Interviewer: The starting design is a nanobody against an NYN domain-containing protein from Brassica, with both chains numbered sequentially.

Target: MTAKIHVWWDMKDCPVPEGIDALRVRPSIEGGFKEQGYSGPVSIAAYGDHKQTPEHLLRALSSTGVAVVHIRSG

Nanobody: EVQLLESGGGLVQAGDSLRLSCAASGRTAGVLSMGWFRQAPGKEREFVAAISLVFGNTYYADSVKGRFTISRDNAKNTVYLQMNSLKPEDTAIYYCAAREGIISTSPESMREADYWGQGTQVTVSS

Co-folded model of the target and the binder:
């Protein structure tokens, strides 16, 4: 399976749990796809309010290729 | 393609507990969120609960919070709905829902689920 895989992540609703290394988020999601036979490129977009998200978390996610997209809290 | 199979419905008395199961099969790696909706006769389908399969975050409708618990068993590709302190107003067909490519537990997101089960009847007599 080589089709491109798109993942949309609502970080406000589903934040990274305490104790989970943000650098491991992308590899974990990709690993699950690989185990099911998906080998295409994975695009992950994480949506959240940057003012409510620690800067080190945003940098760690970005460093592994997660697109961090700012949304305004309503 | 993903198939969802609900089980565990039945007829119970007010105050009883019941546990629903939803087993996912097929190409399940892309399923990142699952949840439950219900529909009573003459009413619109309403959100009950959702869980992220990536992080285990949960969200509950106010009407069931504190009584119902959603959980998962990733090894079996199954989510559960433990329903305690059942009331007659919980009577409905309960539907399992799954979202592909989405990590979210919000009711708005789950209403857009890619896959739905055929439903299991829960009837609570007074």
């Amino acid at each position: 399976m080589t089709a491109k895989i798109h993942v949309w992540w609502d970080m406000k609703d589903c934040p990274v749990p305490e104790g989970i290394d943000a650098l491991r988020v992308r590899p974990s999601i990709e690993g699950g796809f690989k185990e099911q036979g998906y080998s295409g490129p994975v695009s992950i977009a994480a949506y959240g309010d940057h003012k409510q998200t620690p800067e080190h978390l945003l940098r760690a996610l970005s460093s592994t290729g997660v697109a961090v997209v700012h949304i305004r809290s309503g | 393609e993903v198939q969802l199979l609900e089980s565990g419905g039945g007829l119970v008395q007010a105050g009883d507990s019941l546990r629903l199961s939803c087993a996912a099969s097929g190409r399940t790696a892309g399923v990142l969120s699952m949840g439950w909706f219900r529909q009573a006769p003459g009413k619109e389908r309403e959100f009950v609960a959702a869980i992220s399969l990536v992080f285990g975050n949960t969200y509950y409708a106010d009407s069931v919070k504190g009584r119902f618990t959603i959980s998962r068993d990733n090894a079996k590709n199954t989510v559960y709905l433990q329903m305690n302190s059942l009331k007659p107003e919980d009577t409905a067909i309960y539907y399992c829902a799954a979202r592909e490519g989405i990590i979210s537990t919000s009711p708005e997101s789950m209403r857009e689920a890619d896959y739905w089960g055929q439903g299991t009847q829960v009837t609570v007599s007074s």

How does it sit?

Designer: Its CDR3 pairs backbone to backbone with the target strand carrying Trp8 and Asp10, then follows the target loop at Asp13 and Cys14. CDR2 meets a hydrophobic patch around the target's Trp9, Pro17 and Val25, while CDR1 reaches its Phe33, Gln36 and Tyr38. Every structure and effect here is computed by a predictive model rather than measured.

Interviewer: The binder's Ile103 rests on target Val7, Trp9 and Cys14, with backbone hydrogen bonds to Trp8 and Asp10. What does asparagine in its place do to binding?

Designer: Predicted binding falls sharply, and the model cannot place the binder reliably. A polar amide probably suits this greasy site poorly. The start remains the baseline, our best design so far.

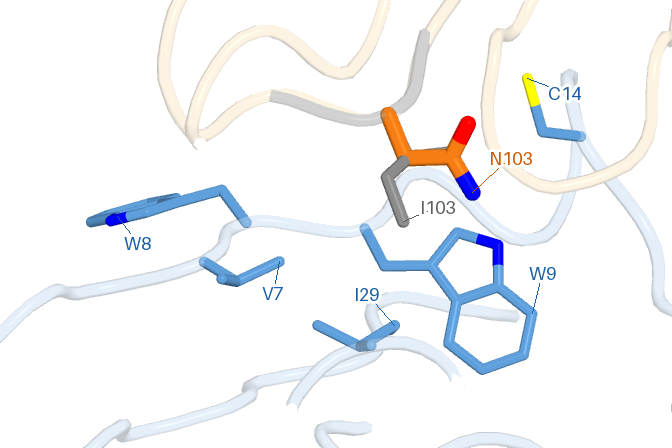
Asparagine (orange) replaces Ile103 (gray) near target Val7, Trp9 and Cys14 (blue). Each close-up shows one of several predicted models, with close polar atoms joined by dashes; the text follows the consensus of the predictions, so the two can differ.

Interviewer: Thr105 in CDR3 touches target Cys14. Would a variant with valine there beat the baseline?

Designer: Most likely yes, by the prediction. Valine packs against both Asp13 and Cys14 and makes a backbone hydrogen bond to Asp13, although binder Ala29 loses touch with target Tyr38. Trading a hydroxyl for a methyl may improve the fit. This becomes the baseline.

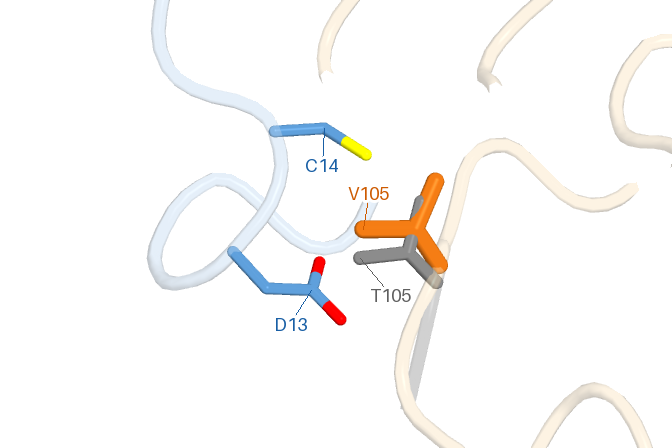
Valine replaces Thr105 beside target Asp13 and Cys14.

Interviewer: Does glutamate in place of that Val105, against the same two residues, enhance binding?

Designer: No, it greatly reduces predicted binding, and no dependable pose emerges. A negative charge so near target Asp13 is plausibly repelled. Valine stays.

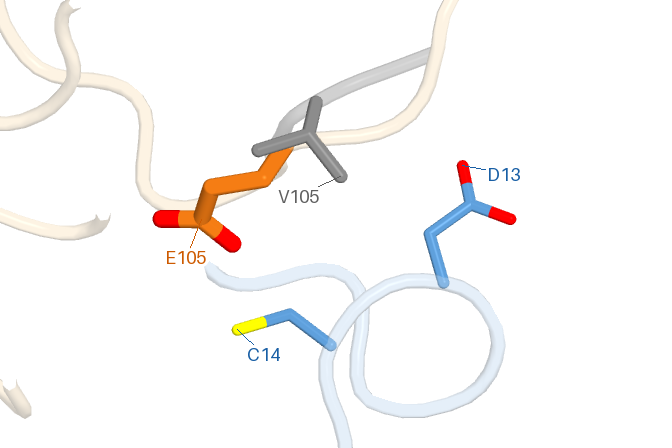
Glutamate replaces Val105 near target Asp13 and Cys14.

Interviewer: Consider asparagine in place of CDR3's Gly101, whose backbone bonds to target Trp8. Does it raise, lower or preserve binding?

Designer: It raises computed binding and joins the baseline. The same backbone bond persists, so the contacts don't explain the gain. Replacing flexible glycine might steady the strand pairing.

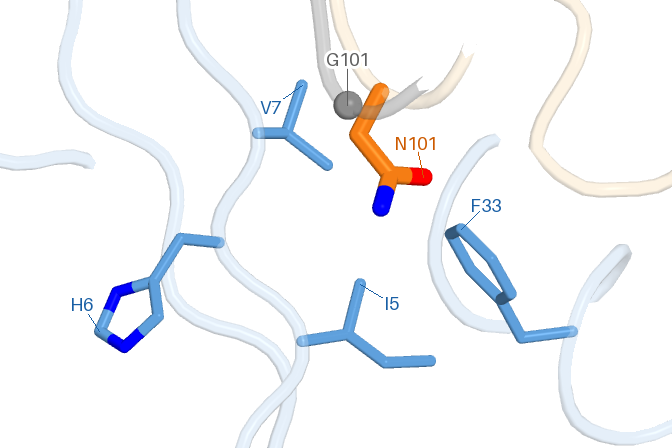
Asparagine replaces Gly101 near target Ile5, His6, Val7 and Phe33.

Interviewer: Ser52 in CDR2 just grazes target Cys14. Should I expect threonine there to leave binding intact or change it?

Designer: Expect it to stay about intact. Threonine sits more firmly on Cys14, but binder Ser104 loses its hydrogen bond to target Asp13, perhaps offsetting that. Serine stays for this round.

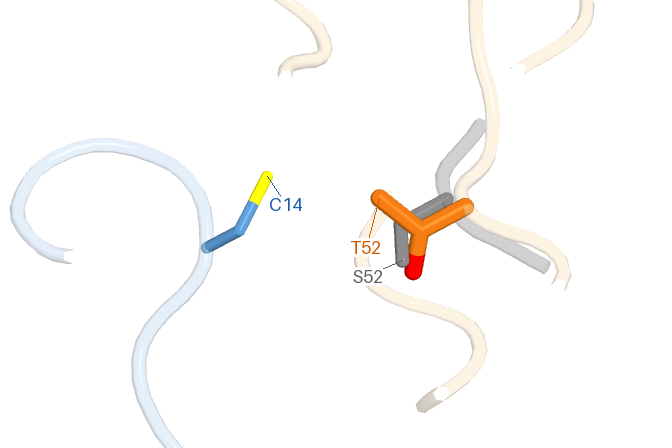
Threonine replaces Ser52 beside target Cys14.

Interviewer: What is the impact of serine in place of Gly30, which brushes target Phe33 from CDR1?

Designer: Predicted binding is essentially unaffected. Serine settles against Phe33, but so small a contact apparently adds little. The baseline keeps glycine.

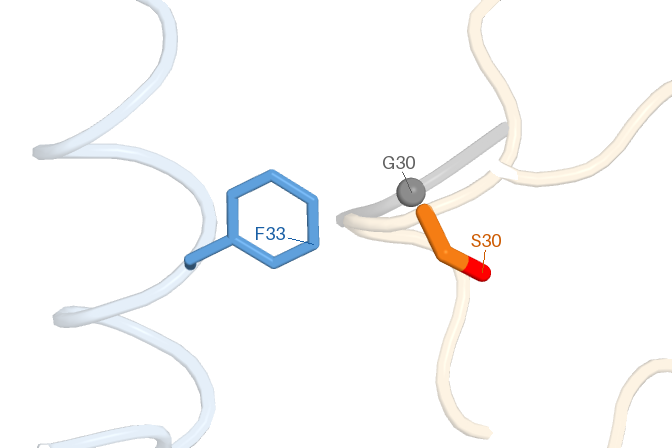
Serine replaces Gly30 beside target Phe33.

Interviewer: Back to the binder's Ile103, on target Val7, Trp9 and Cys14. Would leucine beat it?

Designer: Probably not; they come out even in the model. Leucine gives up Val7 but keeps Trp9, Cys14 and the backbone bonds. Given the asparagine result, hydrophobic character seems to matter more than exact branching. Isoleucine remains.

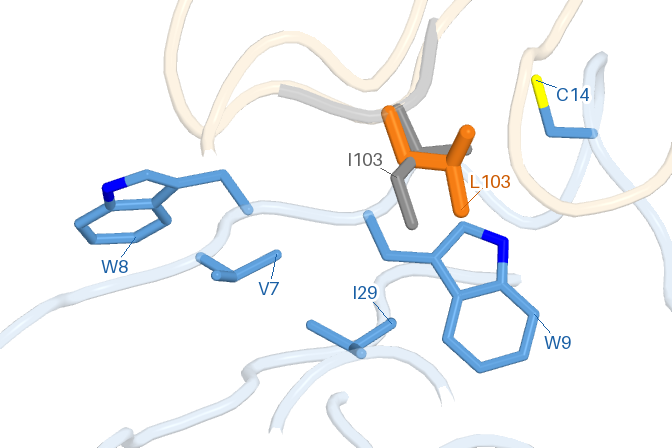
Leucine replaces Ile103 near target Val7, Trp9 and Cys14.

Interviewer: Does aspartate in place of Ser52, with its faint touch on target Cys14, enhance binding?

Designer: Yes, it enhances predicted binding and is carried forward. Aspartate packs on Cys14, and binder Asn57 gains contact with target Pro15. Threonine also reached Cys14 without benefit, so the gain may come from how aspartate positions the CDR2 loop.

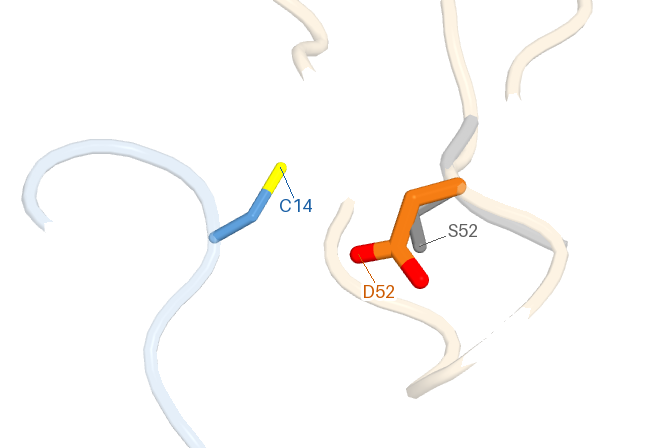
Aspartate replaces Ser52 beside target Cys14.

Interviewer: Arg27 in CDR1 lies against target Tyr38 and hydrogen-bonds to it. Does substituting glutamine raise, lower or preserve binding?

Designer: It roughly preserves computed binding. Glutamine lets go of Tyr38 and only skims target Gln36, suggesting that arginine's contacts contribute little. The baseline is unchanged.

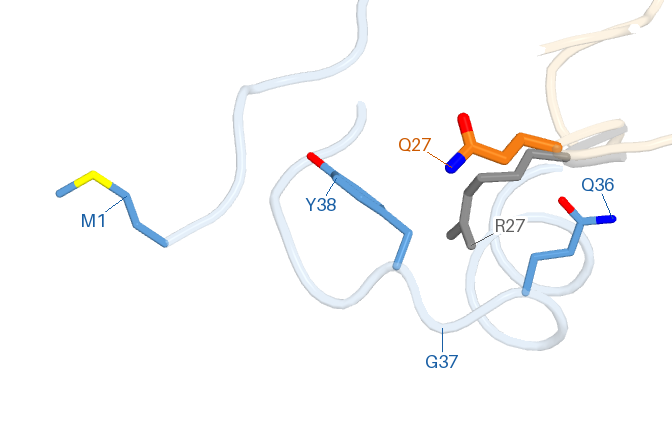
Glutamine replaces Arg27 near target Gln36 and Tyr38.

Interviewer: Should I expect lysine in place of Val105, which nestles against target Asp13 and Cys14, to change binding?

Designer: Yes, for the worse, the model predicts. Yet lysine keeps those contacts and adds a salt bridge to Asp13 and a hydrogen bond to its backbone. The cost of desolvating and immobilizing a long, charged side chain may outweigh them. We keep valine.

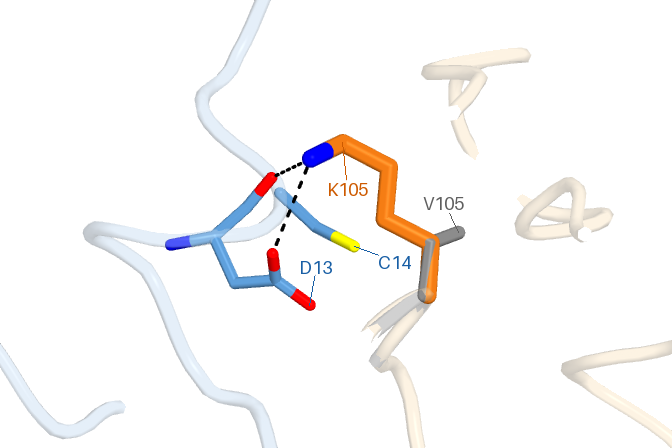
Lysine replaces Val105 beside target Asp13 and Cys14.

Interviewer: Pro107 in CDR3 has no consistent contact with the target. What is the impact of alanine there?

Designer: Modelled binding is about the same. Alanine makes no lasting contact either, and the loop seems not to need proline's rigidity. The substitution isn't adopted.

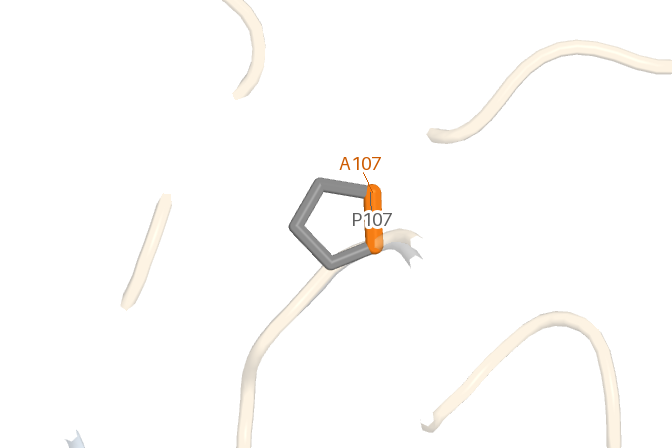
Alanine replaces Pro107, with no target residue near enough to draw.

Interviewer: Would proline in place of Gly30, lightly touching target Phe33, beat the baseline?

Designer: Probably not; it is predicted to fall short. Proline meets target Ile5, Phe33 and Tyr38, but CDR1's contacts shift around it. Binder Arg27, Ala29 and Leu32 gain interactions, while Thr28 loses its hydrogen bonds to target Gln36 and Ala29 leaves Phe33. Since serine was tolerated, proline's backbone constraint is a likely cause. Glycine stays.

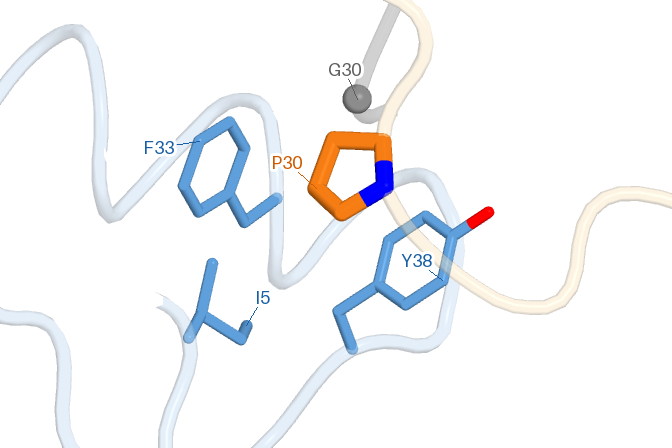
Proline replaces Gly30 near target Ile5, Phe33 and Tyr38.

Interviewer: Does tyrosine in place of Arg27, the partner of target Tyr38, enhance binding?

Designer: No, predicted binding is practically unaltered. The ring leans on target Gln36 instead of Tyr38, again suggesting a permissive position. Arginine is retained.

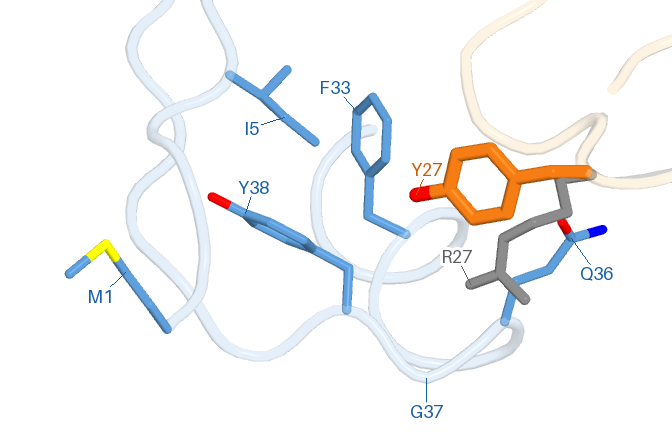
Tyrosine replaces Arg27 near target Gln36 and Tyr38.

Interviewer: Phe55 in CDR2 now covers target Trp9, Val16, Pro17, Ile20 and Val25. Does valine there raise, lower or preserve binding?

Designer: It about preserves it in the prediction. Valine reaches only Pro17 and Ile20, and binder Asn57 loses its packing on target Pro15. The contacts don't explain why this costs so little, though a smaller nonpolar group evidently can serve. Phenylalanine stays.

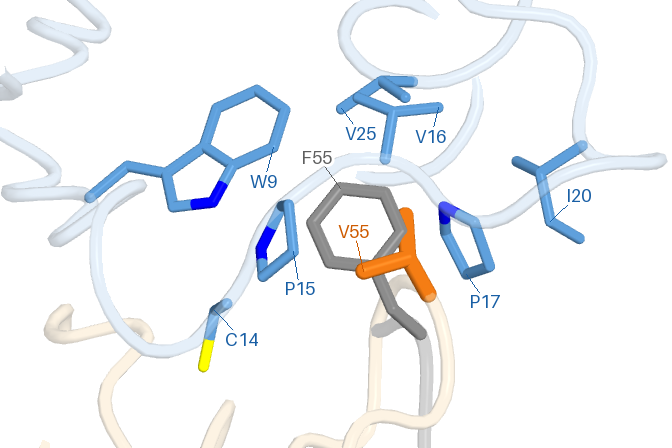
Valine replaces Phe55 near target Trp9, Pro17, Ile20 and Val25.

Interviewer: Ser106 in CDR3 bonds through its backbone to target Asp13. Should I expect tyrosine there to change binding?

Designer: Expect it to remain much as it is. Tyrosine keeps the bond, which needs no particular side chain, and its added packing on Asp13 seems to bring little. The baseline stands.

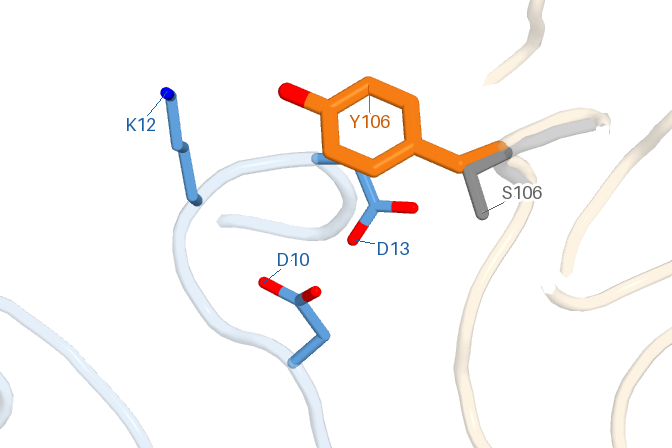
Tyrosine replaces Ser106 near target Asp10, Lys12 and Asp13.

Interviewer: What is the impact of tyrosine in place of Phe55, on the target patch spanning Trp9, Val16, Pro17, Ile20 and Val25?

Designer: Predicted binding decreases greatly. Tyrosine retains only Pro17 and Val25, and binder Val54 comes off target Ile29. Valine shed contacts harmlessly, so the likelier problem is fitting an extra, polar hydroxyl into this hydrophobic patch. Phenylalanine is kept.

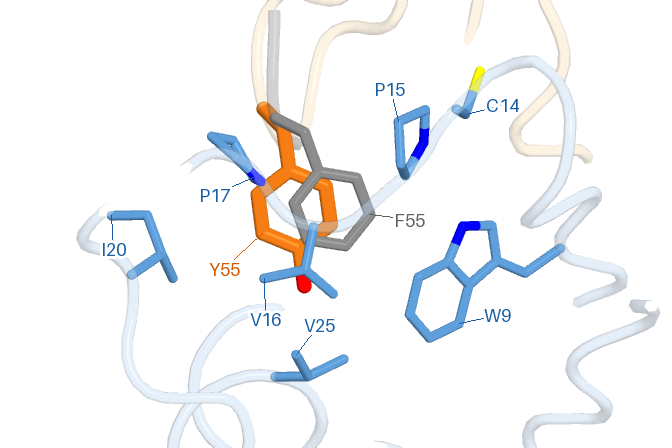
Tyrosine replaces Phe55 near target Trp9, Pro17, Ile20 and Val25.

Interviewer: Which design comes out best?

Designer: The one with aspartate in place of Ser52, asparagine in place of Gly101 and valine in place of Thr105. It has a confidently modelled interface and is predicted to bind far better than the start.

Its sequence is: EVQLLESGGGLVQAGDSLRLSCAASGRTAGVLSMGWFRQAPGKEREFVAAIDLVFGNTYYADSVKGRFTISRDNAKNTVYLQMNSLKPEDTAIYYCAARENIISVSPESMREADYWGQGTQVTVSS

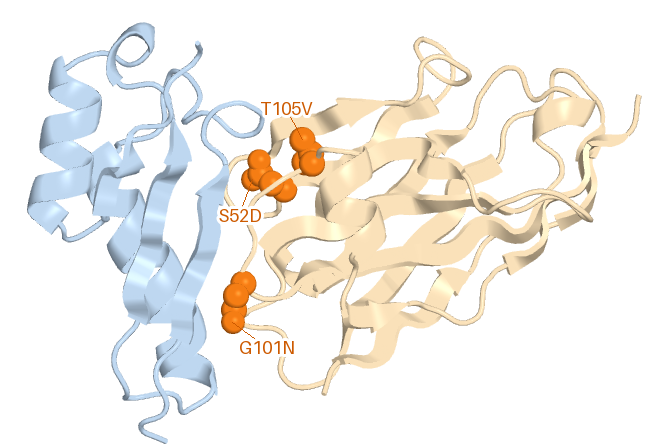
The final complex shows the target in pale blue, the binder in pale orange and the changed side chains as orange spheres.

Interviewer: What does this target want from a binder?

Designer: The predictions favor CDR3 backbone pairing with the target's Trp8 and Asp10, supported by hydrophobic side chains: isoleucine or leucine at binder position 103, and compact valine at 105 against target Asp13 and Cys14. They prefer asparagine to glycine at 101, where it also touches target Val7 in the final model. In CDR2 they favor aspartate at 52 and a nonpolar residue, phenylalanine or valine, at 55.

Binder positions 27, 106 and 107 look tolerant, and 30 accepts glycine or serine. The predictions argue against asparagine at 103, either charge at 105, tyrosine at 55 and proline at 30. Extra contacts alone, even a salt bridge, do not guarantee better predicted binding.